Target: flagellar basal body rod protein FlgB, from unclassified Candidatus Rokubacteria: MLSRLFEGTVDRLSQGLAFARERQAVVARNIANAETPGYQAQDVVFDDLLASASSGGPGAPAAAAPSRQIPARDGLARSDGNDVHLDRQMARLAETQIYQQALVQILSSHFTALKQAISGRV

Starting antibody, heavy-chain then light-chain variable domain, each numbered sequentially: VH: EVQLVESGGGLVQPGGSLRLSCAASGFTISDYSMHWVRQATGKGLEWVSGITRLGYIQYPDSVKGRFTISRENAKNSLYLQMNSLRAGDTAVYYCARLVKYFSYGGGGMDVWGQGTTVTVSS VL: DIQMTQSPSTLSASVGDRVTITCRASQSIQIFLAWYQQKPGKAPKLLIYKASSLESGVPSRFSGSGSGTEFTLTISSLQPDDFATYYCKQHLIGYTFGQGTKVEIK

The predicted pose of the binder on its target:
Amino acid sequence: MLSRLFEGTVDRLSQGLAFARERQAVVARNIANAETPGYQAQDVVFDDLLASASSGGPGAPAAAAPSRQIPARDGLARSDGNDVHLDRQMARLAETQIYQQALVQILSSHFTALKQAISGRV
Amino acid sequence: EVQLVESGGGLVQPGGSLRLSCAASGFTISDYSMHWVRQATGKGLEWVSGITRLGYIQYPDSVKGRFTISRENAKNSLYLQMNSLRAGDTAVYYCARLVKYFSYGGGGMDVWGQGTTVTVSS
Amino acid sequence: DIQMTQSPSTLSASVGDRVTITCRASQSIQIFLAWYQQKPGKAPKLLIYKASSLESGVPSRFSGSGSGTEFTLTISSLQPDDFATYYCKQHLIGYTFGQGTKVEIK
């Protein structure tokens, strides 16, 4: 019973963390190429797992769609064709960190609910 | 053009049942998390059900056990089966689409239908 | 469950006014908050997502701020088209809307 309650949550947390790590790597590549002529900044998009992870039931299917790498399209390219906007890359890093923190908060909410259920059993 | 059209509302007695439909056009319904949100006359919005891309289903406690969300991908349609209806279920029911990716909307409901009215009255 | 409380419930303002609407969560929701506009007889319209990001096609006079438990929707210079009811919504744990703030013409 308890292990099945965590199986879906652990899978989603792990998948969300993997997406977050992938996005961080792509953003780091954008930053490293901020002065590379013709470089087009990329981003990583993935499913919103937060609401699904928060419902507290048996886990959703593990087969979430894979992440996708897409052009960032943050604004006009410079004269050398490079379209990296560092302020946007820093914003993406912050968003990714907040996403990671949200996954941990959802897990903590589930632990609180389990503690209450265990405490209610005599 | 992206569009959601609800139907199936009407007058029903307390304890009765009603099935709402939401036809989607301009996008593939199975690519998004889909939701029902209701609004009683002169009142605020209340989320009542959701189904994720992978088929994970969510309900608030107020309707759990009485309402069943489903979708039919071949007809590009979302449904809400409402049983054991109460006077408090009287509302306009909206079908809403959740944005697909964290990077673009992070849980925003970006497409809404016009709503269908359910009245529970003896 | 996360409760969302909006203030004020009703706000009277004139065209050109700066309007501020507050939304408070009963526990931290980080940035997982959206703002919606609804006109009578119409479905809600997404204005702001991720607390502060403007949805495509929404005028730049709308802005959102806040994180954690306290969030603000600001209309920098109210226009006739902005008289409506505004809702916040959290999506960290389930989905919860605030009770709404009606912006009326003074």

Every structure and every binding effect described here is computed; none has been measured.

### Variant 1: heavy-chain K100R and S103R

We begin in CDR-H3 with two mutations, heavy-chain K100R and S103R. In the template, K100 only grazes target F46, D47 and D48, while S103 hydrogen-bonds to target R23. The variant ranks about level with the template, which stays as it is. The modelled pose shifts: heavy-chain R100 now sits near target R68, R103 makes only slight contact with V45, and heavy-chain Y101 loses its contact with V45. Like charges at R100 and R68 may cancel any gain.

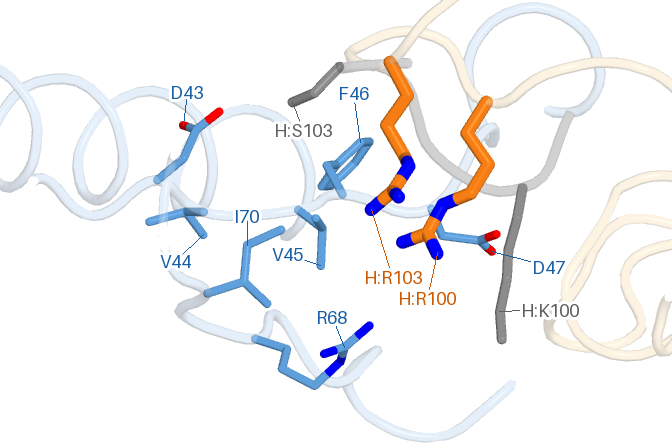
Heavy-chain K100R and S103R, with the old side chains in gray, the new ones in orange and target residues including D47, R68 and I70 in blue. These views use one predicted model apiece and draw its polar contacts as dashes; the text counts only contacts that most of the models share.

### Variant 2: heavy-chain Y56E and S103R

Now S103R returns, paired with Y56E in CDR-H2. Heavy-chain Y56 lies against target R12, S55 and A60 and hydrogen-bonds to S55; S103 still bonds to R23. This pair ranks worse than the template and is dropped. The model gives no reliable placement for either new side chain, so the contacts cannot say which mutation is at fault, or why.

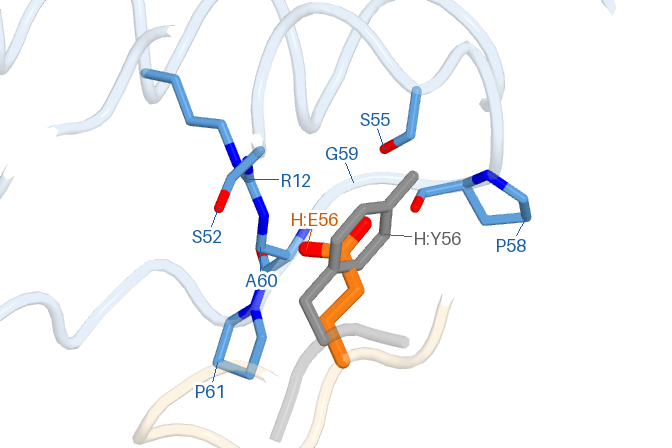
Heavy-chain Y56E laid onto the earlier design's pose, near target R12, S52, S55 and A60.

### Variant 3: heavy-chain Y56E and light-chain Q30L

Y56E appears again, this time with Q30L in CDR-L1. Light-chain Q30 rests on target Q101 and hydrogen-bonds to Q105. The variant outperforms the template in silico, and both mutations carry forward. Heavy-chain E56 forms a salt bridge with target R12 and a hydrogen bond to S52, while light-chain L30 nestles against I98, Q101 and A102. Opposite charge at one site and a greasier contact at the other probably help, though the two effects are not separated.

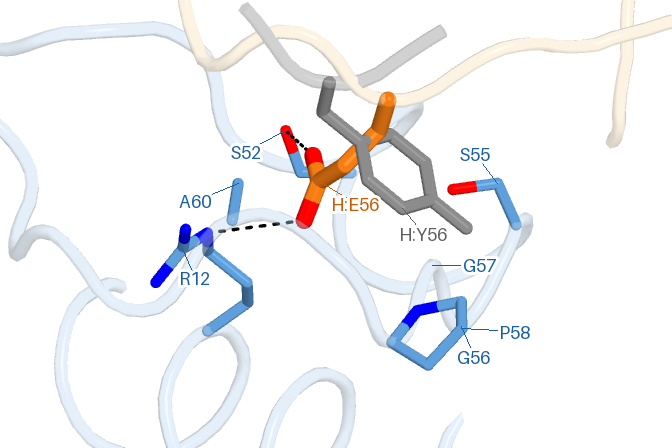
Heavy-chain Y56E beside target R12, S52 and S55.

### Variant 4: heavy-chain F102S

Back in CDR-H3, F102S stands alone. Heavy-chain F102 covers target F46, D48, E95 and Y99, and its backbone pairs with that of F46. The variant ranks worse, and the template keeps F102. The backbone pairing survives, but the side-chain contacts vanish. Serine is probably too small and too polar to replace the aromatic surface that phenylalanine offers F46 and Y99.

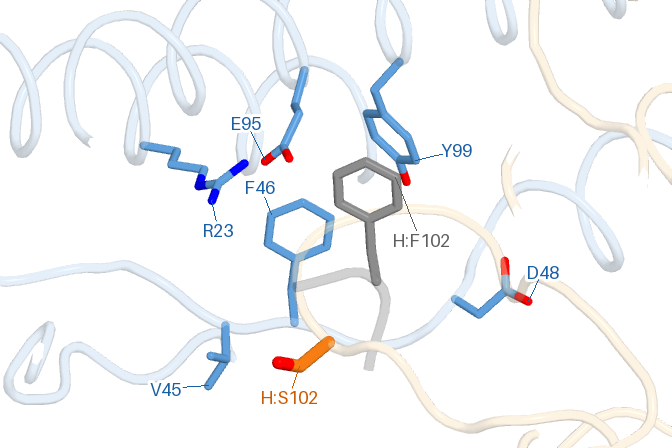
Heavy-chain F102S near target F46, D48, E95 and Y99.

### Variant 5: heavy-chain Y104F and light-chain F32I

Two aromatic residues change here. Heavy-chain Y104, in CDR-H3, touches target V45 and I70; light-chain F32, in CDR-L1, sits among L50, I98, Y99 and A102. Together, Y104F and F32I are predicted to be severely harmful, and neither is kept. No dependable arrangement of the new side chains emerges. Losing the aromatic ring at light-chain 32 may matter, but the pair leaves the blame unassigned.

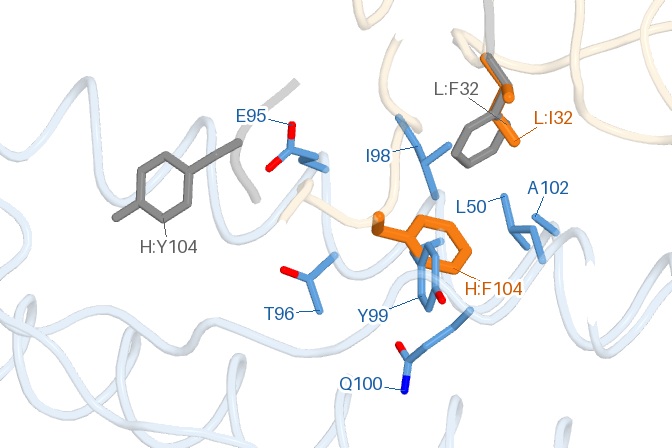
Heavy-chain Y104F and light-chain F32I laid onto the earlier design's pose, with target L50, I98, Y99 and A102.

### Variant 6: heavy-chain E56N and light-chain F32V

The next pair is E56N and F32V. Heavy-chain E56 holds the salt bridge with target R12 and the bond to S52; light-chain F32 keeps its contacts with L50, I98, Y99 and A102. This variant ranks far worse, so the template is unchanged. The new contacts cannot be read with any confidence. Asparagine has no charge to offer R12 and valine has no ring, so either loss could contribute.

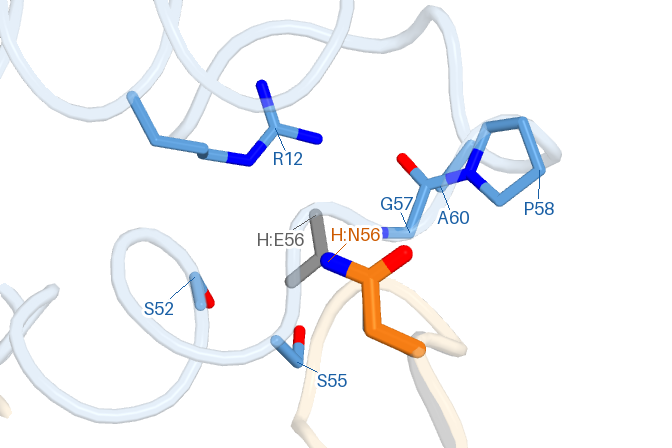
Heavy-chain E56N laid onto the earlier design's pose, near target R12, S52 and S55.

### Variant 7: light-chain I31L

Here is a single mutation in CDR-L1: I31L. Light-chain I31 leans on target I98. The variant underperforms the template in silico by a wide margin, and I31 stays. Leucine is just as greasy, so loss of hydrophobicity is not the answer. The different branching may fit poorly, but with no trustworthy placement for leucine, the contacts leave this unexplained.

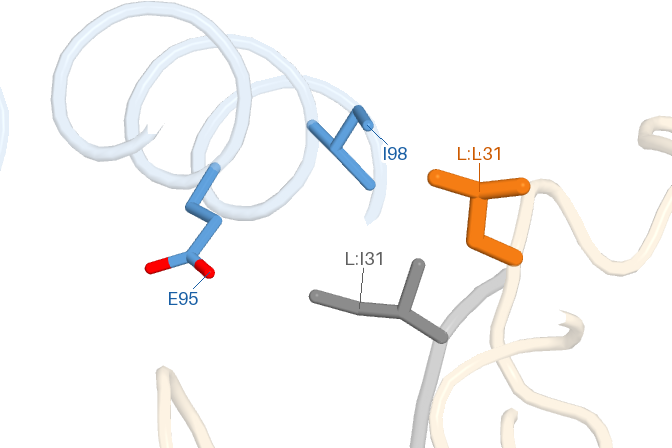
Light-chain I31L near target E95 and I98.

### Variant 8: heavy-chain I57L and G107E

I57L in CDR-H2 comes with G107E in CDR-H3. Both old residues sit at the margins: heavy-chain I57 brushes target S55, and G107 brushes D48. The variant ranks worse and is set aside. L57 touches S55 as lightly as before, and E107 finds no lasting partner. Elsewhere, heavy-chain L54 loses R12, K100 loses its backbone bond with D48, and Y101 loses V45. An added negative charge near D48 may be unwelcome, but that remains a guess.

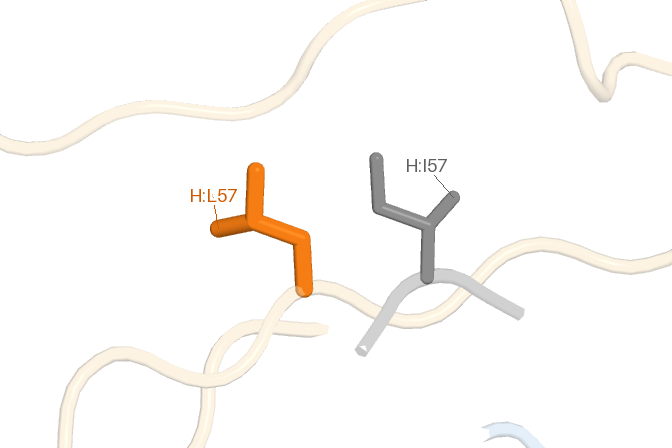
Heavy-chain I57L, with no target residue close enough to be drawn.

### Variant 9: heavy-chain L54Y and light-chain H91Y

L54Y in CDR-H2 joins H91Y in CDR-L3. Heavy-chain L54 touches target R12 and A64, and light-chain H91 hydrogen-bonds to D48. The pair ranks better, and both mutations enter the template. Heavy-chain Y54 keeps R12 and A64 and adds hydrogen bonds to D47 and to the backbone of A65. Light-chain Y91 has no stable target contact, while heavy-chain Y104 gains a bond to D43. A likely reason is that tyrosine at 54 combines apolar contact with hydrogen bonding, though H91Y is not tested apart.

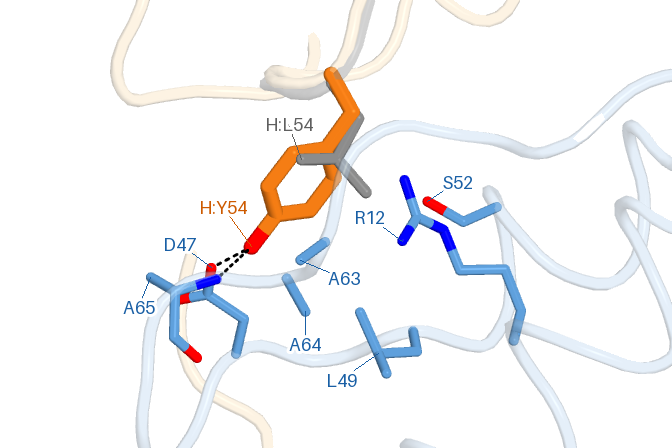
Heavy-chain L54Y near target R12, D47, A64 and A65.

### Variant 10: heavy-chain R53S and G106A

R53S, in CDR-H2, is paired with G106A, in CDR-H3. Heavy-chain R53 forms a salt bridge with target D47; G106 just skims D48. The variant ranks far worse, and the template holds. Neither new residue keeps a steady contact, and the pose moves. Heavy-chain Y54 loses D47 and E56 loses S52, while Y104 picks up E95 and Y99. Losing the positive charge opposite D47 is a plausible cause, though G106A may share the blame.

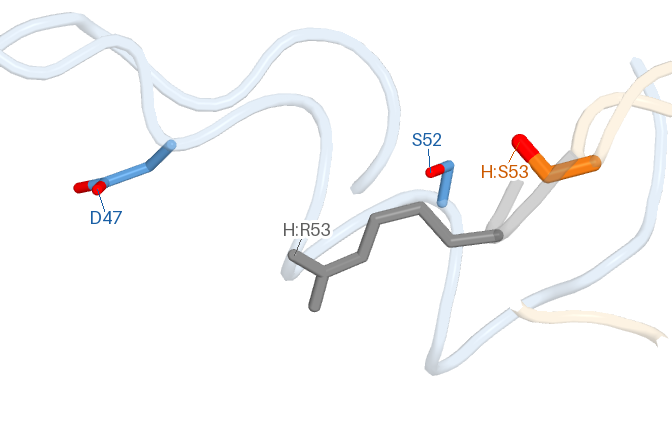
Heavy-chain R53S near target D47 and S52.

### Variant 11: heavy-chain Y101H and light-chain G94L

Y101H in CDR-H3 is combined with G94L in CDR-L3. Heavy-chain Y101 lies on target V45 and F46 and hydrogen-bonds to R68; light-chain G94 lightly meets S54. This combination is predicted to be strongly harmful and goes no further. The model cannot settle either new side chain. Histidine is smaller and more polar than tyrosine, which may suit V45 and F46 less well, but G94L could also be responsible.

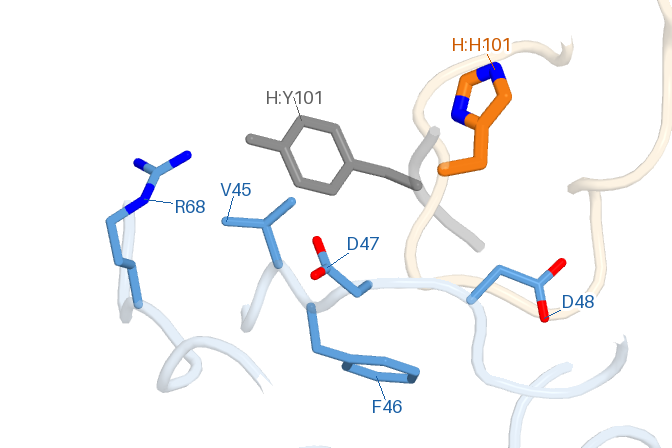
Heavy-chain Y101H laid onto the earlier design's pose, near target V45, F46 and R68.

### Variant 12: heavy-chain E56Y and light-chain I31F

E56Y restores the starting residue in CDR-H2, alongside I31F in CDR-L1. Heavy-chain E56 bridges to target R12, bonds to S52 and touches S55; light-chain I31 covers I98. The variant falls far below the template, which keeps E56 and I31. The new side chains have no credible placement. Tyrosine cannot supply glutamate's charge to R12, but phenylalanine's larger bulk at 31 could equally be to blame.

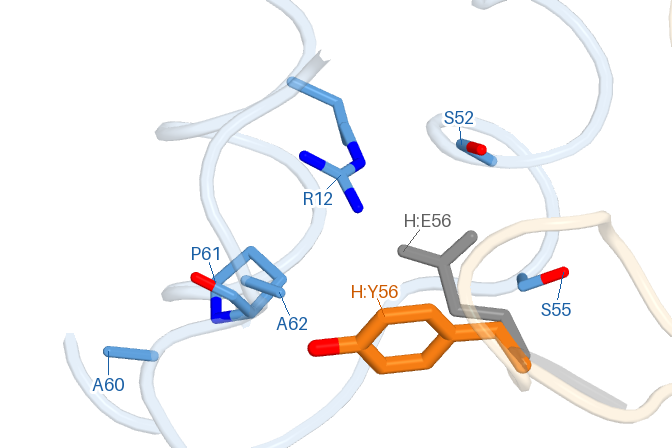
Heavy-chain E56Y laid onto the earlier design's pose, near target R12, S52 and S55.

### Variant 13: heavy-chain S103R

S103R is now tested by itself on the current template, where heavy-chain S103 hydrogen-bonds to the backbone of target V44. It ranks better, and R103 joins the template. The arginine forms a salt bridge with D43, rests on I70 and bonds to the backbone of A72. There are costs: R92, of like charge, is close, and heavy-chain Y104 gives up D43 and I70. Attraction to D43 probably outweighs them.

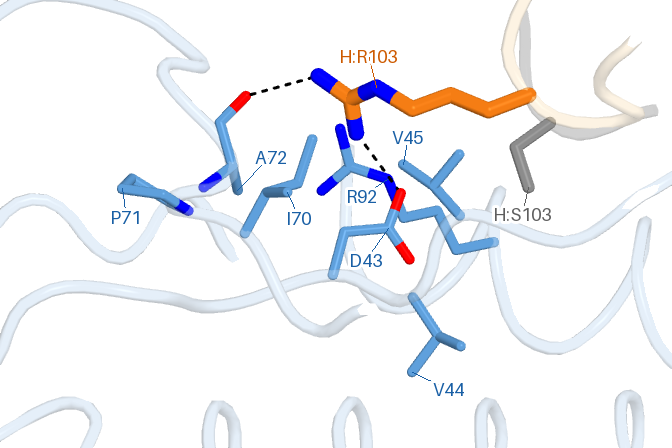
Heavy-chain S103R near target D43, I70, A72 and R92.

### Variant 14: heavy-chain Y101G

Finally, Y101G removes a whole side chain from CDR-H3. Heavy-chain Y101 rests on target V45 and F46. The variant ranks far worse, so Y101 remains. G101 makes no steady contact and the pose shifts; heavy-chain T52 loses A51, while R53 and Y54 both lose D47. Without the aromatic side chain, the loop probably loses its hold on V45 and F46.

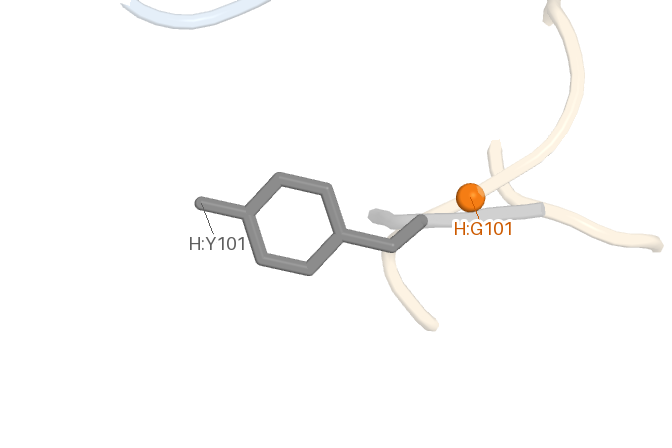
Heavy-chain Y101G, with the old binder laid onto the new pose and no target residue close enough to be drawn.

### The final design

The best-ranked design carries heavy-chain L54Y, Y56E and S103R, with light-chain Q30L and H91Y. It ranks far better than the start, and its modelled interface is confident.

Final antibody, heavy-chain then light-chain: VH: EVQLVESGGGLVQPGGSLRLSCAASGFTISDYSMHWVRQATGKGLEWVSGITRYGEIQYPDSVKGRFTISRENAKNSLYLQMNSLRAGDTAVYYCARLVKYFRYGGGGMDVWGQGTTVTVSS VL: DIQMTQSPSTLSASVGDRVTITCRASQSILIFLAWYQQKPGKAPKLLIYKASSLESGVPSRFSGSGSGTEFTLTISSLQPDDFATYYCKQYLIGYTFGQGTKVEIK

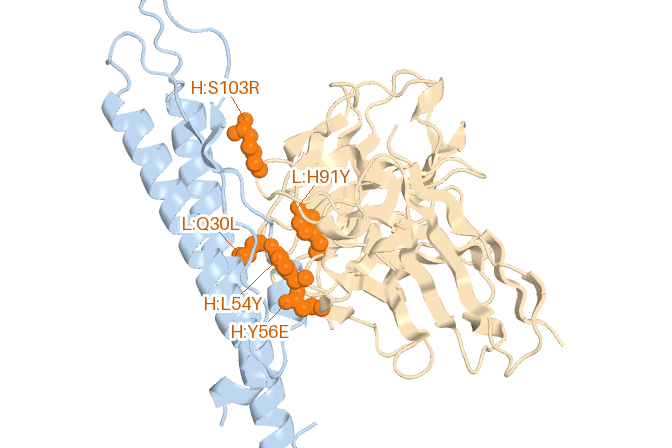
The whole final complex, with the target in pale blue, the binder in pale orange and the side chains that differ from the start as orange spheres.

### What this target wants from a binder

The predictions favor a heavy chain that matches charge and keeps its aromatics. F102 against F46 and Y99, and Y101 against V45 and F46, have the clearest support, since F102S and Y101G each fail alone. Arginine at 103 suits D43, but its value depends on context: it helps alone on the later template, not in the two earlier pairs. Arginine at 53 facing D47, glutamate at 56 facing R12 and tyrosine at 54 all look favorable, though each was tested only alongside another mutation.

On the light chain, the greasy patch around I98 and A102 appears to want leucine at 30, isoleucine at 31 and phenylalanine at 32. Only isoleucine 31 has single-mutation support, from I31L; the other two rest on paired changes.

What to avoid, then, is trimming the CDR-H3 aromatics, swapping isoleucine 31 even for a close relative, or placing positive charge near R68 without a clear acidic partner. Removing the charges at 53 and 56 also looks risky, with the same caution about paired mutations.